Tuning a two-helix minibinder against a phage protein

The starting design is a 70-residue minibinder, two helices joined by a short loop, that lies along a largely helical phage protein.

Target: MSNNKKDILKFVDEYITALRVGNEQRQHQLEEMGKEETATLTDVAKAITNLMIGVNEQMTDLEYNNELNLNILIDALYKAELINEDVLDYIQEAIDKSQEEPKNEEEKGEQE

Starting binder: MKVRERLRELLRRFRRRLLRRVFRQAQRFFQRFMQRFKKNGGKITYAEILEIIEAFLEFVAAFRRFLRIR

Here is the predicted structure of the unmutated complex.
Amino acid sequence: MSNNKKDILKFVDEYITALRVGNEQRQHQLEEMGKEETATLTDVAKAITNLMIGVNEQMTDLEYNNELNLNILIDALYKAELINEDVLDYIQEAIDKSQEEPKNEEEKGEQE
Amino acid sequence: MKVRERLRELLRRFRRRLLRRVFRQAQRFFQRFMQRFKKNGGKITYAEILEIIEAFLEFVAAFRRFLRIR
Repeated sequence: MSNNKKDILKFVDEYITALRVGNEQRQHQLEEMGKEETATLTDVAKAITNLMIGVNEQMTDLEYNNELNLNILIDALYKAELINEDVLDYIQEAIDKSQEEPKNEEEKGEQE
Repeated sequence: MKVRERLRELLRRFRRRLLRRVFRQAQRFFQRFMQRFKKNGGKITYAEILEIIEAFLEFVAAFRRFLRIR
């Protein structure tokens, strides 16, 4: 009946919810409560794994919706004759440059 | 291949590279945390887990804002 130790997944979910809605009072309350709960290695693994799964699902959903919207835009640009080989080359160069700045030169040297 | 299809493929590759970057950063982030956990004899509090989760979520949020600016 009594809950002696709060489940790590429930505890983290409550914190993420407080972050999402901007409830700073609840965030502080959970942080203070968390100072008195000791995590096992299993608790850490559960929390990290569940977080990564959720983020991956969110990023996958975002990628799908963005692809749908980009297809609509691409069709409009194609009908307007605004897409040619020079535009594609520019886009390719911009994509490559965007990937380079966040990653530093180390990753560039290893992937080439 | 048609110009339209080439453009779609380039944009799809760009998004896949961004996703891989997020997962690679997550892996590096958790590897540092696990090393600290082992050094501390496996003692950590729920509050310390929240600190790491919050830092990672701030990274993800910044990444999502970057995508929406486009």

The binder's first helix sets leucines and phenylalanines against the target's nonpolar side chains, while its arginines pair with acidic ones. Its second helix runs from the target's Gly34 and the adjoining loop, past Tyr15, to Leu62.

Nothing here has been made or tested, so structures and binding effects alike are predictions. Each round mutates the template, meaning the best binder so far, and is judged against it.

1. Problem: Is p.Phe37Met/p.Leu67Phe predicted to be a poorer binder than the starting template? Solution: No, an equivalent one, so the template stays. Methionine keeps the phenylalanine's contact with target Leu41 and adds Val44, suggesting that a flexible nonpolar chain also suits this patch. Neither residue at binder position 67 touches the target consistently.

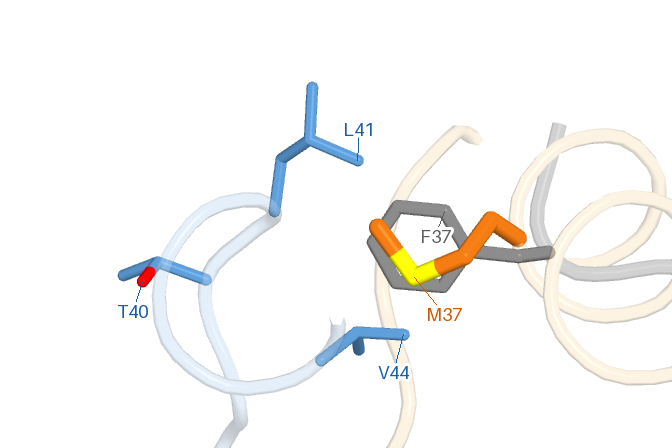
The p.Phe37Met mutation near target Leu41 and Val44, with the old side chain gray, the new one orange and target residues blue. Only one of the repeated predictions is pictured each time, with dashes for its possible hydrogen bonds; the text counts only contacts that most of the models share.

2. Problem: True or false: p.Ile49Thr/p.Phe56Leu/p.Phe66His changes predicted binding very little. Solution: True, and the template is unchanged. In the second helix, position 49 trades target Val44 for Ile8, while position 56 keeps target Leu51 and trades Val55 for Ile48. One nonpolar contact may simply replace another. Position 66 makes no lasting contact either way.

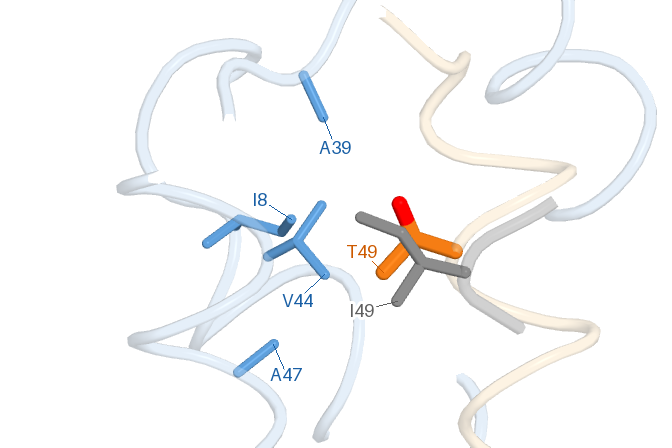
The p.Ile49Thr mutation with target Ile8 and Val44.

3. Problem: Is p.Tyr46Asn/p.Leu57Phe likely to strengthen binding? Solution: No, it probably weakens it, and is dropped. The variant has no reliable modelled placement. In the template, Tyr46 starts the second helix, nestles among target Ile8, Phe11 and the Glu37 to Ala39 loop, and hydrogen-bonds to the backbone of target Lys6. Asparagine may be too small for that pocket, though enlarging binder Leu57, beside target Ile16 and Leu51, could also hurt.

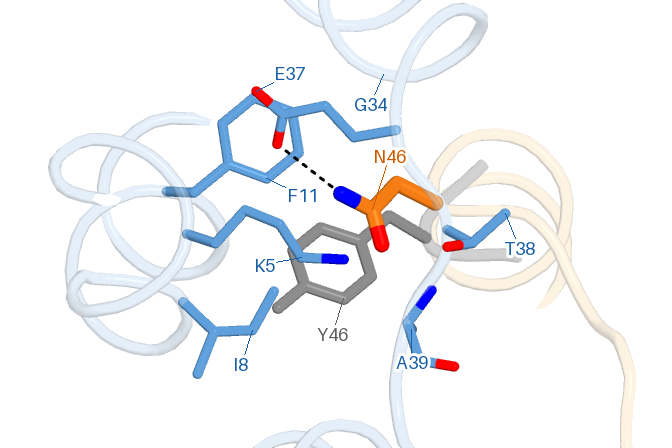
The p.Tyr46Asn mutation among target Ile8, Phe11, Gly34 and Glu37.

4. Problem: Can p.Leu10Arg/p.Glu54Val/p.Phe56Tyr be regarded as beneficial for modelled engagement? Solution: No, it is inconsequential, and the template stands. Arg10 still rests on target Gln92, and Tyr56 on target Leu51 and Val55. Val54 loses a hydrogen bond to target Tyr15 and contact with Leu19, but removes a negative charge near target Glu31. Those effects may cancel.

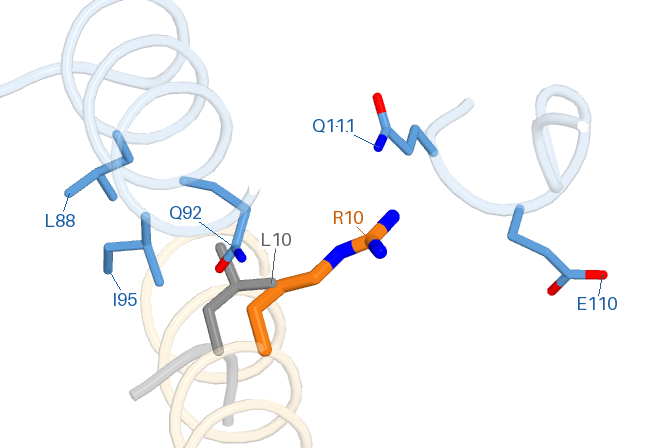
The p.Leu10Arg mutation near target Leu88, Gln92 and Ile95.

5. Problem: Is p.Ile44Ala/p.Arg70Val predicted to be a poorer binder? Solution: No, a better one, and it becomes the template. Loop position 44 hydrogen-bonds to target Ala39 backbone to backbone, which alanine does too. Position 70 has no stable contact before or after. Elsewhere, binder Arg15 gains a hydrogen bond to target Asn66 and binder Ile69 reaches target Leu70, but the mutated residues' own contacts do not explain the gain.

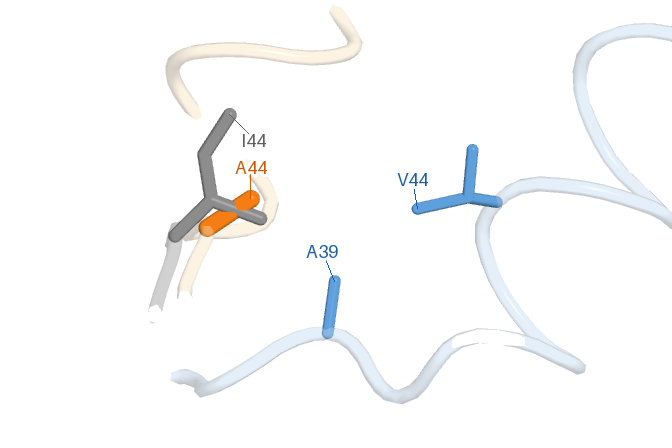
The p.Ile44Ala mutation beside target Ala39 and Val44.

6. Problem: True or false: p.Phe37His/p.Tyr46Phe changes predicted binding very little. Solution: False; it deteriorates, and the pair is discarded. Phe46 occupies much the same pocket but, lacking a hydroxyl, loses the hydrogen bond to target Lys6. The more polar His37 keeps target Leu41 but loses Val44. Either loss could be responsible.

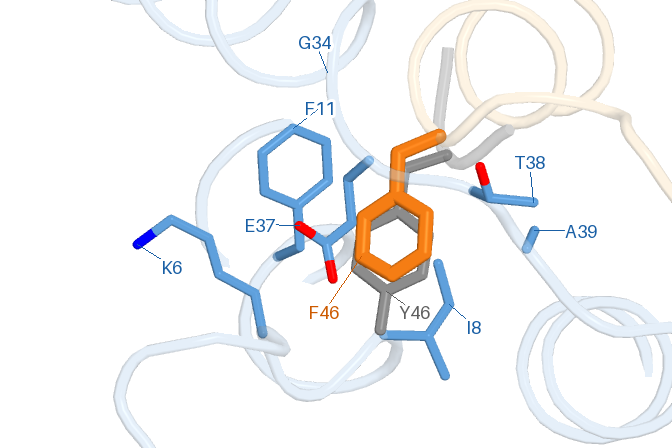
The p.Tyr46Phe mutation with target Lys6, Ile8 and Phe11.

7. Problem: Is p.Ala44Lys/p.Ile53Val likely to strengthen binding? Solution: Yes, likely, and both mutations carry forward. Lys44 preserves the backbone bond to target Ala39. The shorter Val53 gives up target Leu51 but keeps Val12 and Ile16. Binder Thr45 gains a hydrogen bond to the backbone of target Gly34, and binder Lys38 meets target Leu41, so the region around the loop may be seating more closely.

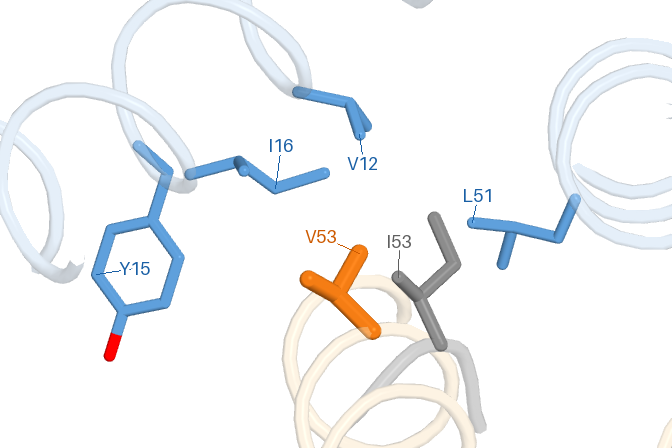
The p.Ile53Val mutation with target Val12, Ile16 and Leu51.

8. Problem: Can p.Met34Leu/p.Phe56Ile be regarded as beneficial for modelled engagement? Solution: No, it is detrimental, and is set aside. In the first helix, Met34 spans target Leu41, Val44, Ala45 and Ile48, whereas leucine reaches only Val44 and Ile48. Ile56 loses target Val55, and binder Ala26 and Phe30 lose target Met52. Round 2 tolerated a smaller residue at 56, which casts suspicion on position 34 without isolating it.

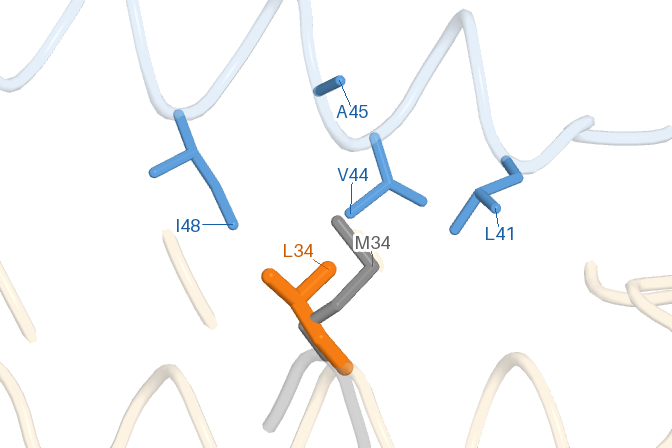
The p.Met34Leu mutation against target Leu41, Val44, Ala45 and Ile48.

9. Problem: Is p.Tyr46Leu/p.Phe63Tyr predicted to be a poorer binder? Solution: Yes, far poorer, so the template remains. No dependable bound arrangement emerges. Leucine offers neither the ring nor the hydroxyl that binder Tyr46 brings to its pocket, a plausible cause. Tyr63 also adds a polar group where phenylalanine lay against target Met59 and Leu62.

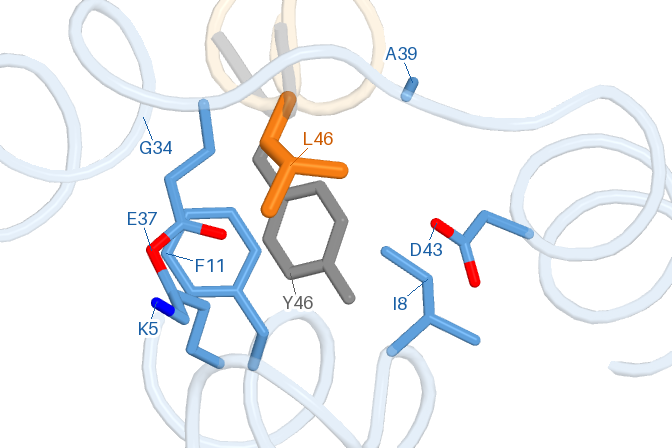
The p.Tyr46Leu mutation among target Ile8, Phe11, Gly34 and Ala39.

10. Problem: True or false: p.Phe23Ala/p.Tyr46Asp changes predicted binding very little. Solution: False; it deteriorates sharply, and neither mutation is kept. The binder's position becomes uncertain. Aspartate would bring a short, negative side chain to a site bordered by target Glu37 and Asp43. Ala23 removes a ring that covered target Met52, Val55 and Asn56, so both may contribute.

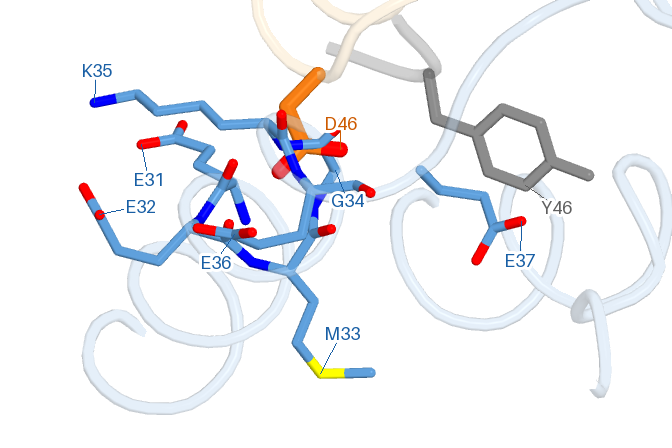
The p.Tyr46Asp mutation, overlaid on the template's pose, near target Gly34, Lys35 and Glu37.

11. Problem: Is p.Leu57Met/p.Phe63Ala likely to strengthen binding? Solution: Yes, likely, giving a new template. Leu57 only grazed target Leu19, and the longer methionine settles against it. Ala63 largely withdraws from target Met59 and Leu62, so a ring there appears dispensable. Binder Val53 also gains target Tyr15, and binder Phe56 gains target Ile16, consistent with a snugger second helix.

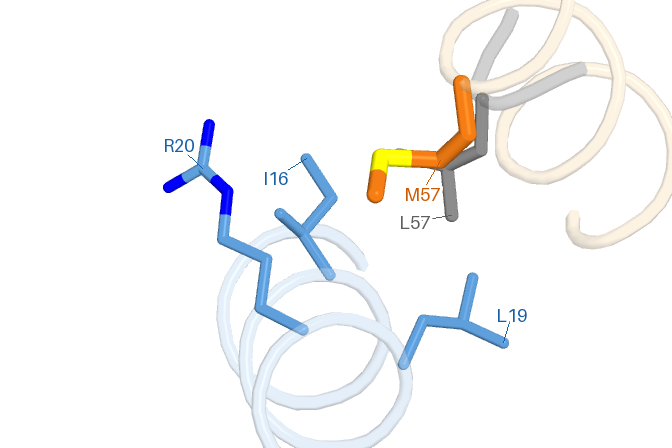
The p.Leu57Met mutation near target Ile16, Leu19 and Arg20.

12. Problem: Can p.Arg8Lys/p.Phe23Met/p.Ile52Leu be regarded as beneficial for modelled engagement? Solution: Yes, it is beneficial, and all three are adopted. Lys8 loses a hydrogen bond to target Asn71 but keeps the salt bridge to Asp75. Met23 holds target Val55 and Met59 while trading Met52 for Asn56. Leu52 moves from target Ala47 and Leu51 to Ile48. The fit may be subtly better, but these exchanges reveal no single cause.

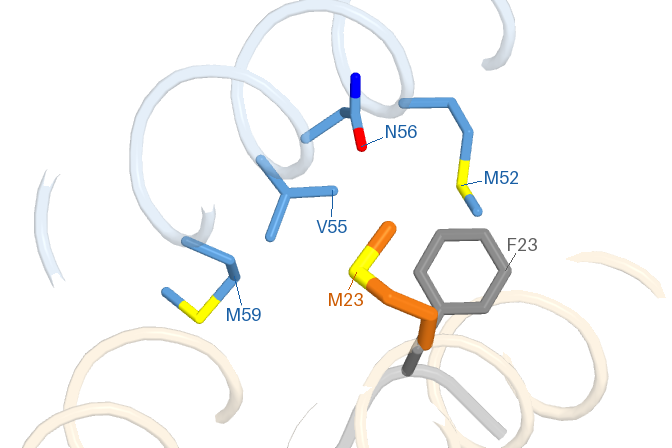
The p.Phe23Met mutation with target Met52, Val55, Asn56 and Met59.

13. Problem: Is p.Glu48Asp/p.Arg68Ser predicted to be a poorer binder? Solution: No, an equivalent one, and the template holds. Position 48 has no persistent target contact with either acid. In the binder's tail, Arg68 merely brushes target Asn66, and serine brushes Leu62 and Asn66. There seems little here to gain or lose.

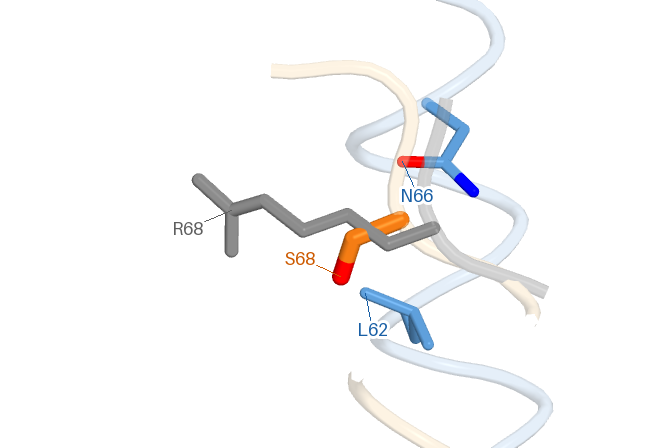
The p.Arg68Ser mutation near target Leu62 and Asn66.

14. Problem: True or false: p.Lys8Glu/p.Arg68His changes predicted binding very little. Solution: False; it deteriorates, and the template is retained. Reversing the charge at position 8 breaks the salt bridge to target Asp75 and leaves only glancing contact with Asn71 and Ile74. Binder Arg15 also loses its bridge to target Glu63. His68 makes no regular contact, but this position tolerated serine, so the charge reversal is the likelier cause.

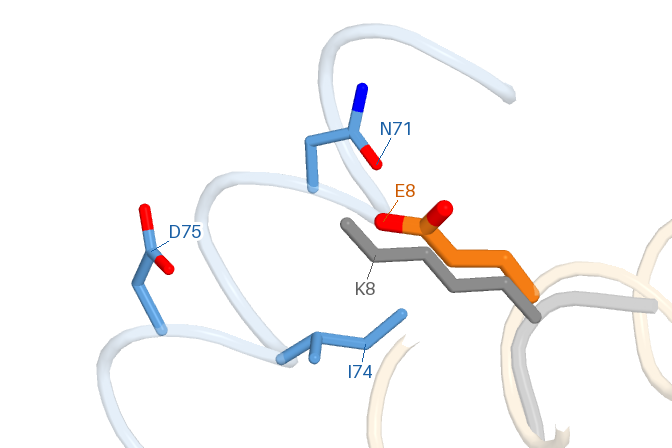
The p.Lys8Glu mutation with target Asn71, Ile74 and Asp75.

15. Problem: Is p.Gln31Arg/p.Leu50Phe likely to strengthen binding? Solution: No, it is probably neutral, and is not carried forward. Phe50 meets the same target residues as leucine: Phe11, Tyr15, Leu30 and Glu31. The site apparently accepts a ring without rewarding it. Binder position 31 stays essentially clear of the target.

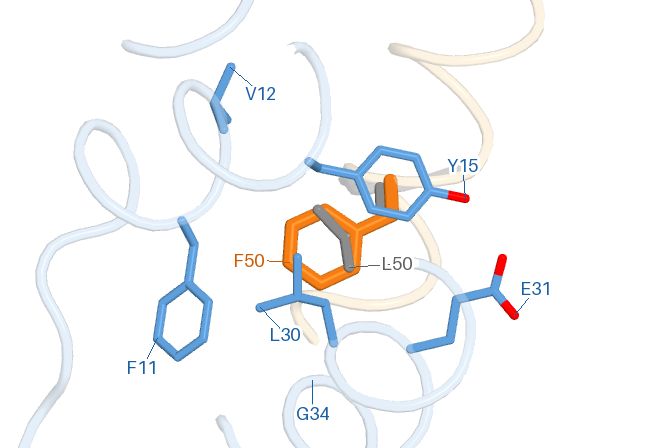
The p.Leu50Phe mutation among target Phe11, Tyr15, Leu30 and Glu31.

16. Problem: Can p.Lys8Met/p.Val53Trp be regarded as beneficial for modelled engagement? Solution: No, it is severely detrimental, and is rejected. No trustworthy complex is predicted. Tryptophan probably crowds the space valine fills against target Val12, Tyr15 and Ile16. Uncharged Met8 also cannot form the salt bridge to target Asp75, so the blame may be shared.

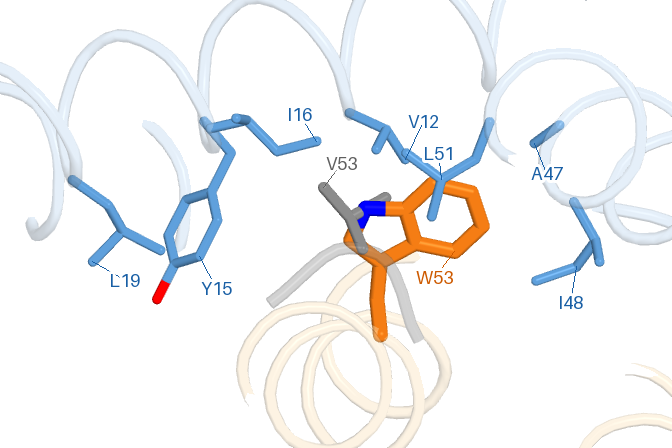
The p.Val53Trp mutation near target Val12, Tyr15, Ile16 and Leu51.

The best design is the template from round 12. It carries p.Arg8Lys/p.Phe23Met/p.Ile44Lys/p.Ile52Leu/p.Ile53Val/p.Leu57Met/p.Phe63Ala/p.Arg70Val and is predicted to bind far better than the start, with a confidently modelled interface.

Final binder: MKVRERLKELLRRFRRRLLRRVMRQAQRFFQRFMQRFKKNGGKKTYAEILELVEAFMEFVAAARRFLRIV

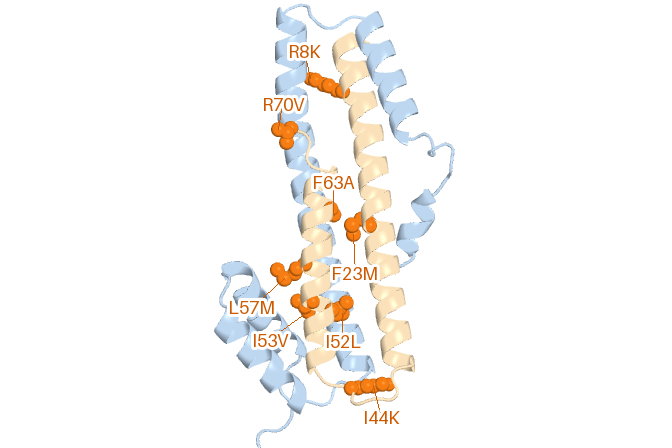
The final complex, with the target pale blue, the binder pale orange and side chains that differ from the start as orange spheres.

What does this target want? The predictions favor tyrosine at binder position 46, with its ring beside target Ile8 and Phe11 and a hydrogen bond to the Lys6 backbone. Every variant replacing it fares worse, although each carries a second mutation. They also favor positive charge on the first helix: lysine or arginine at 8 for target Asp75, supported by binder Arg4, Arg6, Arg12 and Arg15 facing target Asp75, Glu85, Glu67 and Glu63.

Along the nonpolar surface, the favored binder has a compact valine at 53 and flexible methionines at 23, 34 and 57, reaching target Val55, Leu41 and Leu19 respectively. Binder positions 37, 50 and 56 accept more than one hydrophobic side chain, and 44 bonds through its backbone. The predictions argue against losing Tyr46, placing an acidic or uncharged residue at 8, or forcing a bulky ring into 53.